Researcher: The target is a DUF4760 domain-containing protein from Pseudomonas.

Target sequence: MIDAVDWTAVITGVDWTTVLVALVTGLTAAGGPYLIWLKQAKSERRSVRAALLAEVSALIEIVEIRGYLRDLRAAEATLSNLEQWQLDTLSSDDFQFQVPIGEHYNRVYQSNVNRLGSLSAREARMVVRFYQLADSVKADISEGGVLFSGSLGAEDFKDAADILETAMELGRQFVDSTPWWQFWHRGHFVDAGSDVKSGGSSQ

Starting minibinder: QSPHFRFNRALVAFLQLAGELMHKIERRGDYSGLVPVPARVRNPKGEVFDFLIPVLPEDRERLERAARAAQ

Folding the sequences together gives this model.
């Protein structure tokens, strides 16, 4: 996930923080353990958030690249514009939406569900709802689902598209709630009041 | 075409074109000079449909091409 950057970047802070903690410990023994605890709690929150950001971002990117929402809306529009004689010529097998989604497509979420408390309440709510909506779409397009089996009902495609669109909006809100992530997406711009590339915040 | 989205693109395209061309005639309000286009298509269940679609002469070849693609 945080590949180059510097990720990437985050780690240089650890070494600098370790040096600082050592100096403070020598000055105030009661303050040192507290500072170490704060650093550890912040590191865990950063780790959980970073992992979930990566998975949500990857899922959003897959949906966008593969065009799932566009295809669902196209099916909805096509079926809505057909007359009865045209529909009578088709079968539900002419309109199948089948995506092989693994049981663990949300592995990061599954692995961190007991640590959602380290996120803010707003972040946790967005993540939980995002994956609930994603599971609903997955059920429709996986074996046993109505779109997997095929449907001539425009409303079936509309309902799935509406759910997916809402999930995408929530996922983007979660990703956008992390300002440093926005800078990564924009490629090192901007200064205040204009669309300008600027270095990462740690600079 | 998405590999995850399976629909009979050719049959749907033929049905849409046939509908469009018949609506073109309806909007014009003149049913003279029409050319019949026979078409035989099959859906995934194996059901066979035989059509005889009246179109304007200028639209004949376009519809015939769509019908052949849908076979």
């Amino acid at each position: 996930m945080i590949d180059a950057v510097d990720w990437t970047a985050v780690i240089t802070g650890v070494d600098w923080t370790t040096v600082l903690v050592a100096l403070v410990t020598g000055l105030t023994a009661a303050g040192g353990p507290y500072l170490i605890w704060l650093k550890q709690a912040k590191s865990e929150r950063r780790s959980v958030r970073a992992a979930l950001l990566a998975e949500v971002s990857a899922l959003i990117e897959i949906v966008e690249i593969r065009g799932y929402l566009r295809d669902l809306r196209a099916a909805e529009a096509t079926l809505s514009n057909l007359e009865q004689w045209q529909l009578d010529t088709l079968s539900s097998d002419d309109f199948q939406f089948q995506v092989p989604i693994g049981e663990h497509y949300n592995r990061v979420y599954q692995s961190n569900v007991n640590r959602l408390g380290s996120l803010s309440a707003r972040e946790a709510r967005m993540v939980v709802r995002f994956y609930q909506l994603a599971d609903s779409v997955k059920a429709d397009i996986s074996e046993g689902g109505v779109l997997f089996s095929g449907s001539l009902g425009a409303e079936d495609f509309k309902d799935a598209a509406d759910i997916l669109e809402t999930a995408m909006e929530l996922g983007r809100q979660f990703v956008d709630s992390t300002p440093w992530w926005q800078f990564w997406h924009r490629g090192h711009f901007v200064d205040a009041g204009s669309d300008v590339k600027s270095g990462g915040s740690s600079q | 075409q998405s590999p995850h989205f399976r629909f009979n693109r050719a049959l749907v395209a033929f049905l849409q074109l046939a509908g469009e061309l018949m609506h073109k005639i309806e909007r014009r309000g003149d049913y003279s000079g029409l050319v019949p286009v026979p078409a035989r298509v099959r859906n995934p269940k194996g059901e066979v449909f035989d059509f005889l679609i009246p179109v304007l002469p200028e639209d004949r070849e376009r519809l015939e091409r769509a019908a052949r693609a849908a076979q």

Modeller: All structures and binding effects here are predictions, so experiments could show something different.

Researcher: What does Phe7Val do?

Modeller: It is predicted to improve binding and becomes the incumbent. Both side chains meet target Phe95 from the binder's first strand, and binder Phe5 shifts from target Gln96 to Phe95. Compact, strand-favoring valine may let its neighbor fit better.

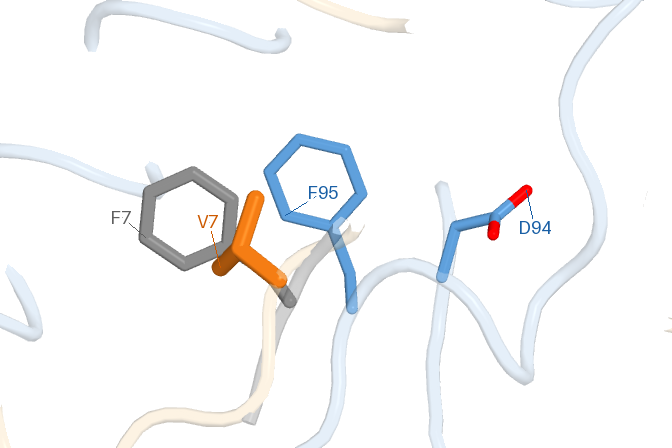
Phe7Val, with the old side chain gray, the new one orange, and target Asp94 and Phe95 blue. In every panel, a dashed line is a polar contact in that particular model; the text counts only contacts that most of the models share.

Researcher: And His4Val+Asn8Arg+His23Tyr?

Modeller: Predicted affinity is far lower, with no reliable placement. In the incumbent, His4 hydrogen-bonds to target Asp71, Asn8 to Asp94, and His23 to Glu83. Disrupting these polar pairings could explain the drop, but their shares are unknown.

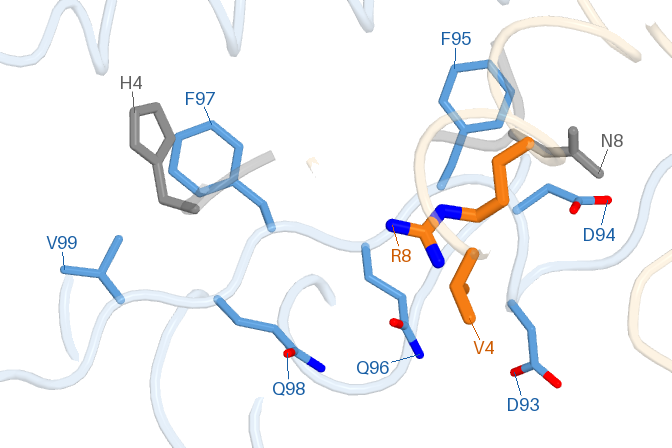
His4Val and Asn8Arg overlaid on the earlier pose, beside target Asp93 through Val99.

Researcher: What about Val7Arg+His23Lys+Glu64Ile?

Modeller: It scores far below the incumbent and has no convincing pose. Binder Glu64 has no steady contact to lose, while His23 bonds to target Glu83. A long, charged arginine against target Phe95 is one plausible problem.

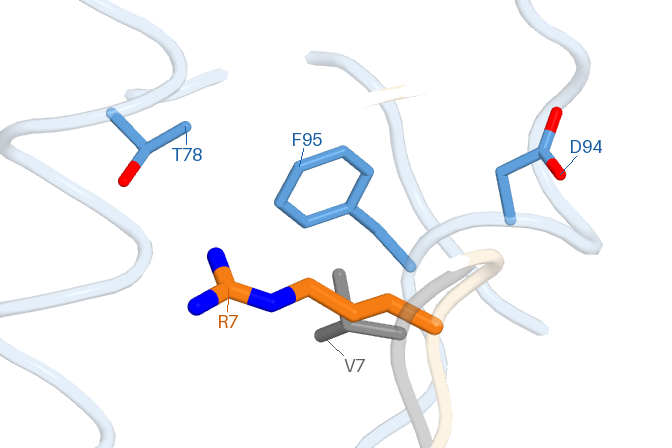
Val7Arg near target Thr78, Asp94 and Phe95.

Researcher: How does His4Tyr+Val12Thr+Phe51Tyr fare?

Modeller: The predicted effect is negative. Binder Tyr4 trades a hydrogen bond with target Asp71 for one with Arg66, and binder Tyr51 gains one with target Thr89. On the first helix, Thr12 only grazes target Leu90 and Phe95, where valine rests snugly. That lost nonpolar contact may outweigh the new bonds.

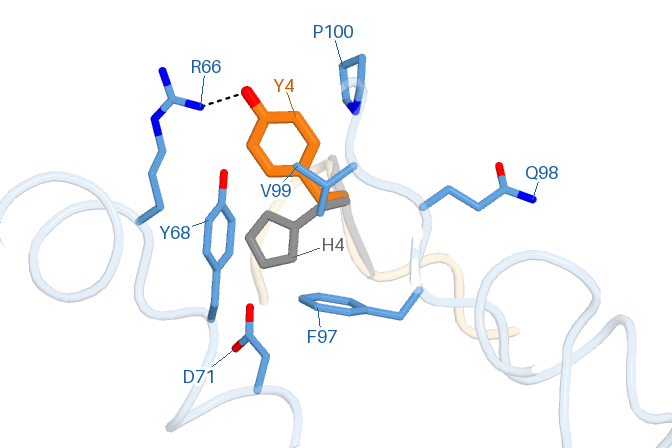
His4Tyr among target Arg66, Tyr68, Asp71 and Gln98.

Researcher: And Val7Asn?

Modeller: It is expected to hurt greatly. Asparagine hardly reaches target Phe95, and binder Val12 loses target Leu90. As with arginine, a polar group seems ill suited to this aromatic surface.

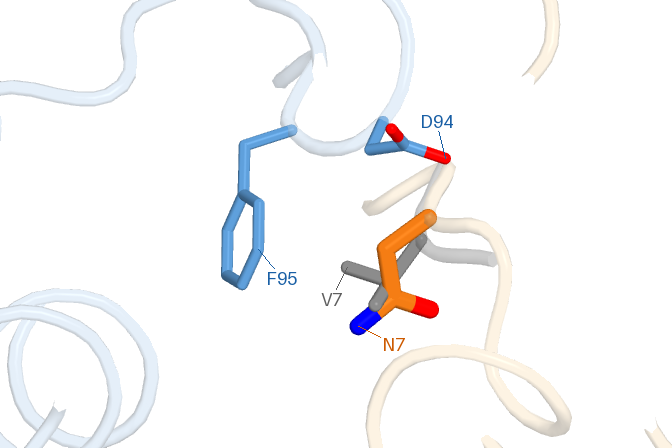
Val7Asn near target Asp94 and Phe95, with the old binder overlaid on the new pose.

Researcher: What happens with Leu15Thr?

Modeller: It is predicted to impair binding severely, leaving the pose uncertain. From the first helix, Leu15 nestles against target Trp85, Gln86, Thr89 and Leu90. Threonine is shorter, more polar and less suited to helices, so it probably cannot fill that space.

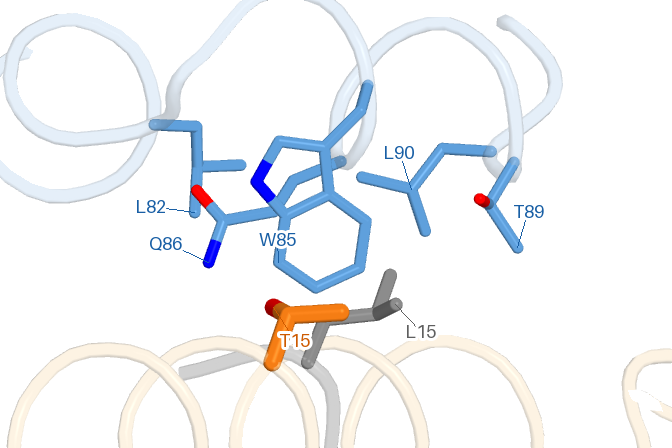
Leu15Thr overlaid on the earlier pose, near target Trp85, Gln86, Thr89 and Leu90.

Researcher: And Ser2His+Gly19Asp+Pro44Gly?

Modeller: This candidate scores above the incumbent and replaces it. Gly44 swaps proline's contact with target Asp93 and Asp94 for a backbone hydrogen bond to Asp94, while binder Asn43 gains target Leu90. Glycine's flexibility and backbone NH may help this loop settle, though no edit is isolated. Binder His2 loses serine's bond to target Asp71, and binder Asp19 sits near the like-charged target Glu83.

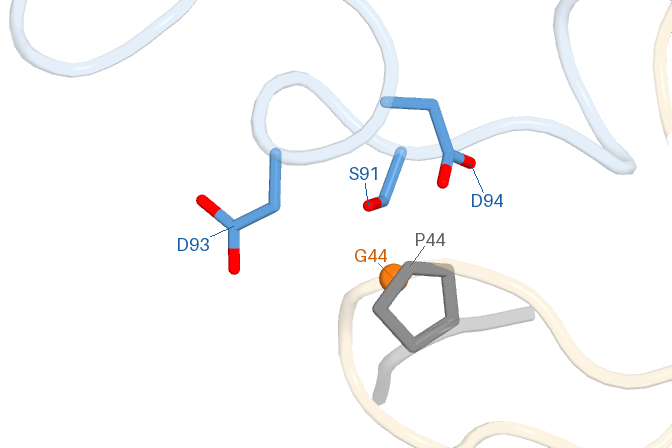
Pro44Gly beside target Ser91, Asp93 and Asp94.

Researcher: What about Val12Ile+Leu15Tyr+Gln16Met?

Modeller: Predicted affinity is much lower, and no dependable pose emerges. On the incumbent's first helix, Val12 meets target Phe95, Leu15 lies against target Trp85 and Leu90, and Gln16 only skims the surface. The extra bulk may crowd this face.

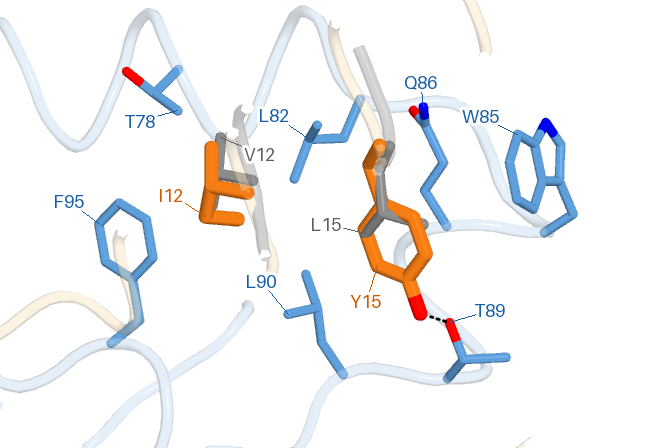
Leu15Tyr and Val12Ile near target Trp85, Leu90 and Phe95.

Researcher: And Asn8Asp+Leu11Val+Val41Leu?

Modeller: The predicted effect is strongly negative, without a trustworthy placement. Asp8 would put a negative charge beside target Asp94, and Val11 may fall short of target Leu90. Binder Val41 only brushes target Thr89, so its role is unclear.

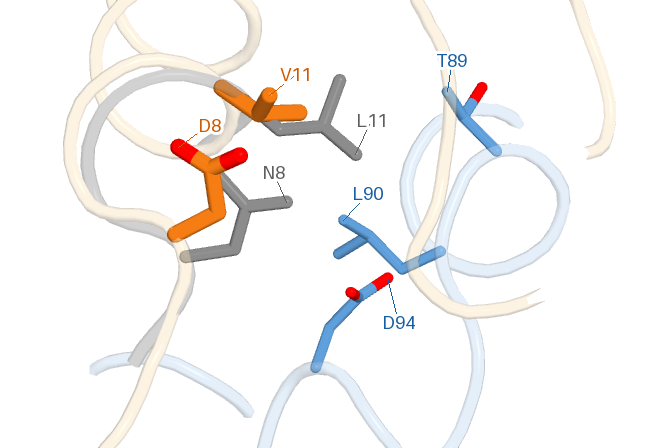
Asn8Asp and Leu11Val near target Thr89, Leu90 and Asp94.

Researcher: What does Arg6Ala do?

Modeller: It is expected to hurt badly, and the pose becomes unreliable. Binder Arg6 pairs its backbone with target Gln96 and also touches and hydrogen-bonds to target Gln98. Alanine could keep the backbone pairing, which suggests the side chain matters.

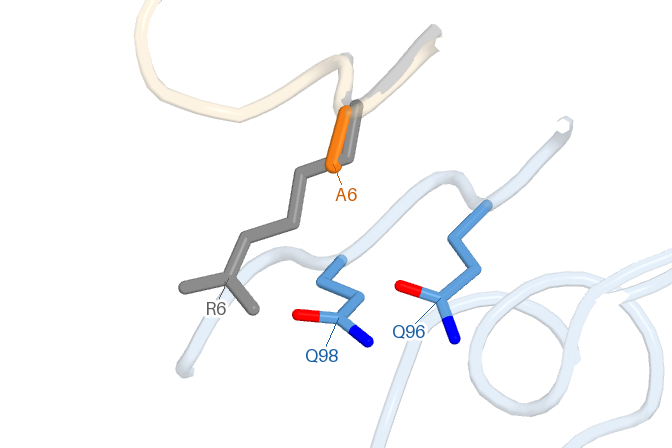
Arg6Ala beside target Gln96 and Gln98.

Researcher: And His2Ser?

Modeller: Predicted affinity is about the same, so the incumbent stays. Serine restores the hydrogen bond to target Asp71, which apparently adds little at this end of the binder.

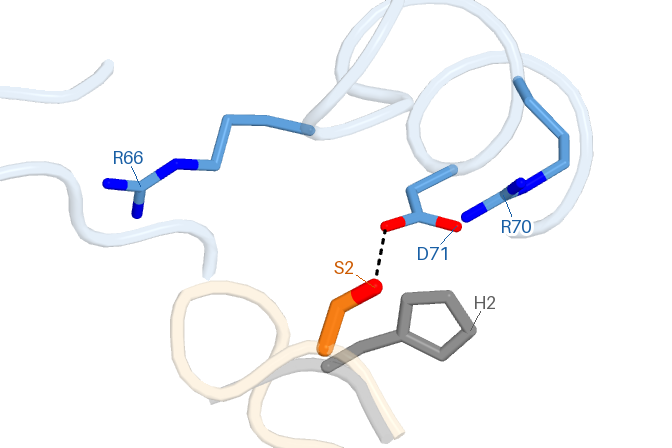
His2Ser near target Arg66, Arg70 and Asp71.

Researcher: How does Asn8Gln+Leu15Met+Asn43Glu compare?

Modeller: It scores far below the incumbent, with no settled pose. Longer side chains may spoil Asn8's bonding to target Asp94 and Leu15's fit against target Trp85. On the second strand, Glu43 also lacks the donor asparagine can offer the backbone of target Thr89.

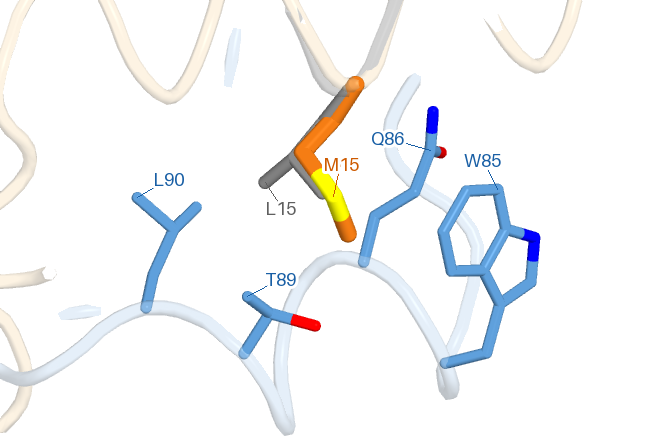
Leu15Met overlaid on the earlier pose, near target Trp85, Gln86, Thr89 and Leu90.

Researcher: And Arg6Pro?

Modeller: It is predicted to impair binding greatly, and placement is uncertain. Proline removes the side chain that reaches target Gln98 and, lacking a backbone NH, probably disrupts strand pairing with target Gln96.

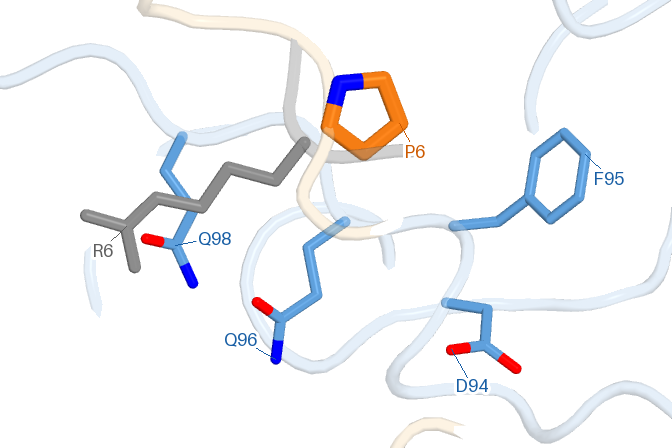
Arg6Pro beside target Phe95, Gln96 and Gln98.

Researcher: What about His4Ile+Asn43Tyr+Phe49Met?

Modeller: Predicted affinity is far lower, without a credible pose. The incumbent's His4 meets target Tyr68 and Phe97 and bonds to Asp71, while its Asn43 and Phe49 both engage target Thr89. Disturbing either patch could be responsible.

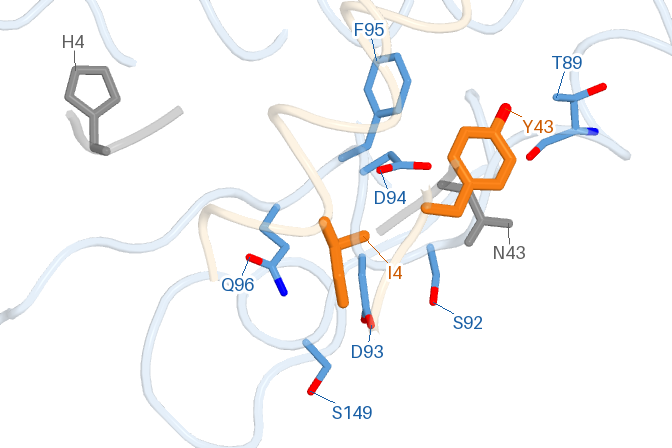
His4Ile and Asn43Tyr overlaid on the earlier pose, with target Thr89 and Ser92 through Gln96.

Researcher: And Gln16Glu+Asn43Glu+Lys45Ala?

Modeller: The predicted effect is strongly negative, with no clear placement. Asn43's bond to target Thr89 and Lys45's contact with target Ser91 are at stake. Each edit also makes the binder more negative, which may be costly against this acidic surface.

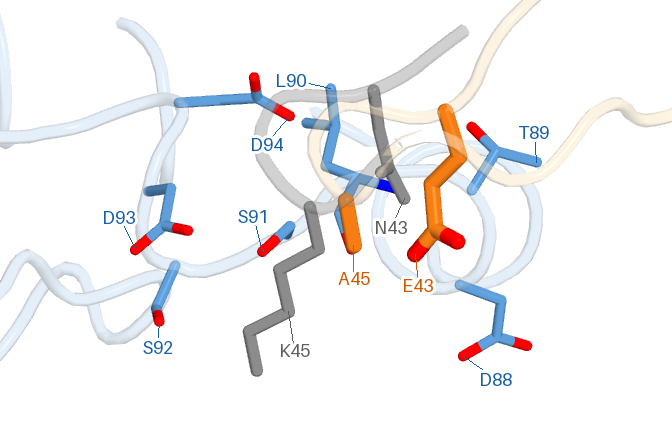
Asn43Glu and Lys45Ala beside target Asp88 through Asp94.

Researcher: What does His2Ser+Gly33Asp+Gly44Ser do?

Modeller: It is expected to help and becomes the incumbent. Ser44 keeps the backbone bond to target Asp94, adds a side-chain bond to it, and rests against both Asp93 and Asp94. Binder Asp33 makes no steady contact and His2Ser alone is neutral, so Ser44 is a plausible contributor, though not isolated.

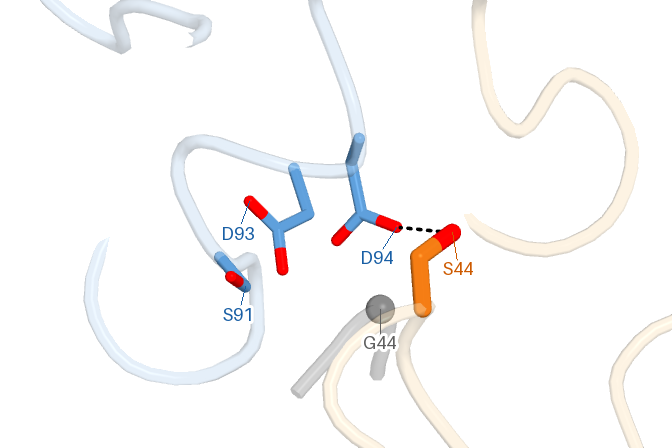
Gly44Ser beside target Ser91, Asp93 and Asp94.

Researcher: And His4Phe+Val12Phe+Lys45Glu?

Modeller: It scores about level with the incumbent, which stays. Phe4 adds contact with target Arg66 and Phe97, and Phe12 with target Leu90 and Asp94. Binder Glu45 sits near target Asp93, where repulsion may cancel any gain.

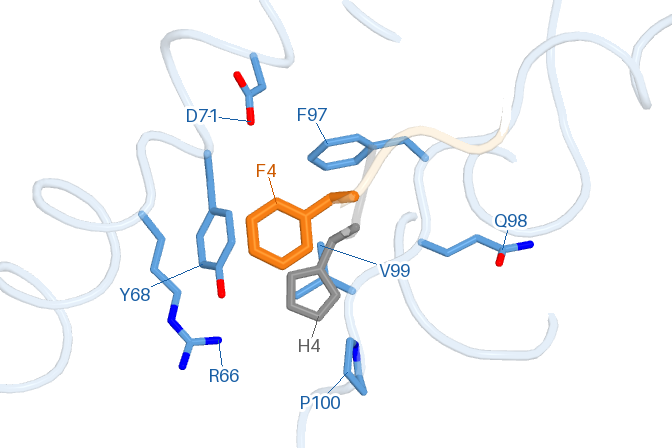
His4Phe among target Arg66, Tyr68, Phe97 and Val99.

Researcher: Which candidate is best overall?

Modeller: The incumbent, which differs from the start by Phe7Val+Gly19Asp+Gly33Asp+Pro44Ser. Its predicted affinity is far higher than the start's, and its interface is modelled with confidence.

Final sequence: QSPHFRVNRALVAFLQLADELMHKIERRGDYSDLVPVPARVRNSKGEVFDFLIPVLPEDRERLERAARAAQ

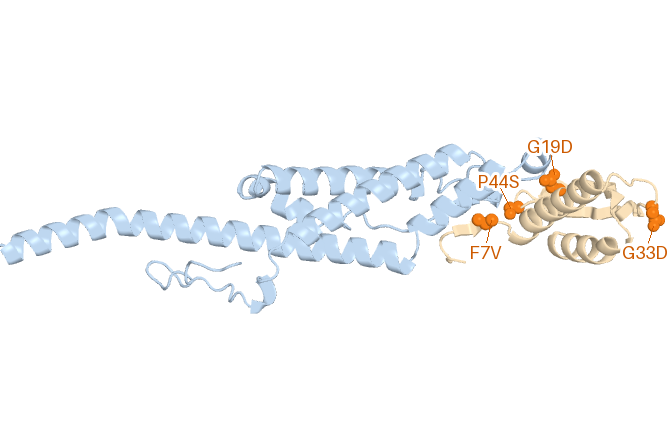
The final complex, with the target pale blue, the binder pale orange, and side chains that differ from the start as orange spheres.

Researcher: What does this target want from a binder?

Modeller: The predictions favor backbone pairing of binder His4, Arg6 and Asn8 with target Gln98, Gln96 and Asp94, respectively. Along that binder stretch, they favor keeping arginine at 6 and a compact nonpolar residue at 7, with Phe5 covering target Ala75 and Phe97.

The binder's Leu11, Val12, Leu15, Met22, Phe49 and Phe51 supply a nonpolar face for target Trp85, Thr89, Leu90 and Phe95. Short hydrogen-bonding side chains appear to suit binder positions 8, 43 and 44, though that evidence comes from combined edits.

The predictions argue against polar residues at 7, alanine or proline at 6, and threonine at 15. More tentatively, they discourage other replacements for Leu15 and acidic side chains at 8 or 43.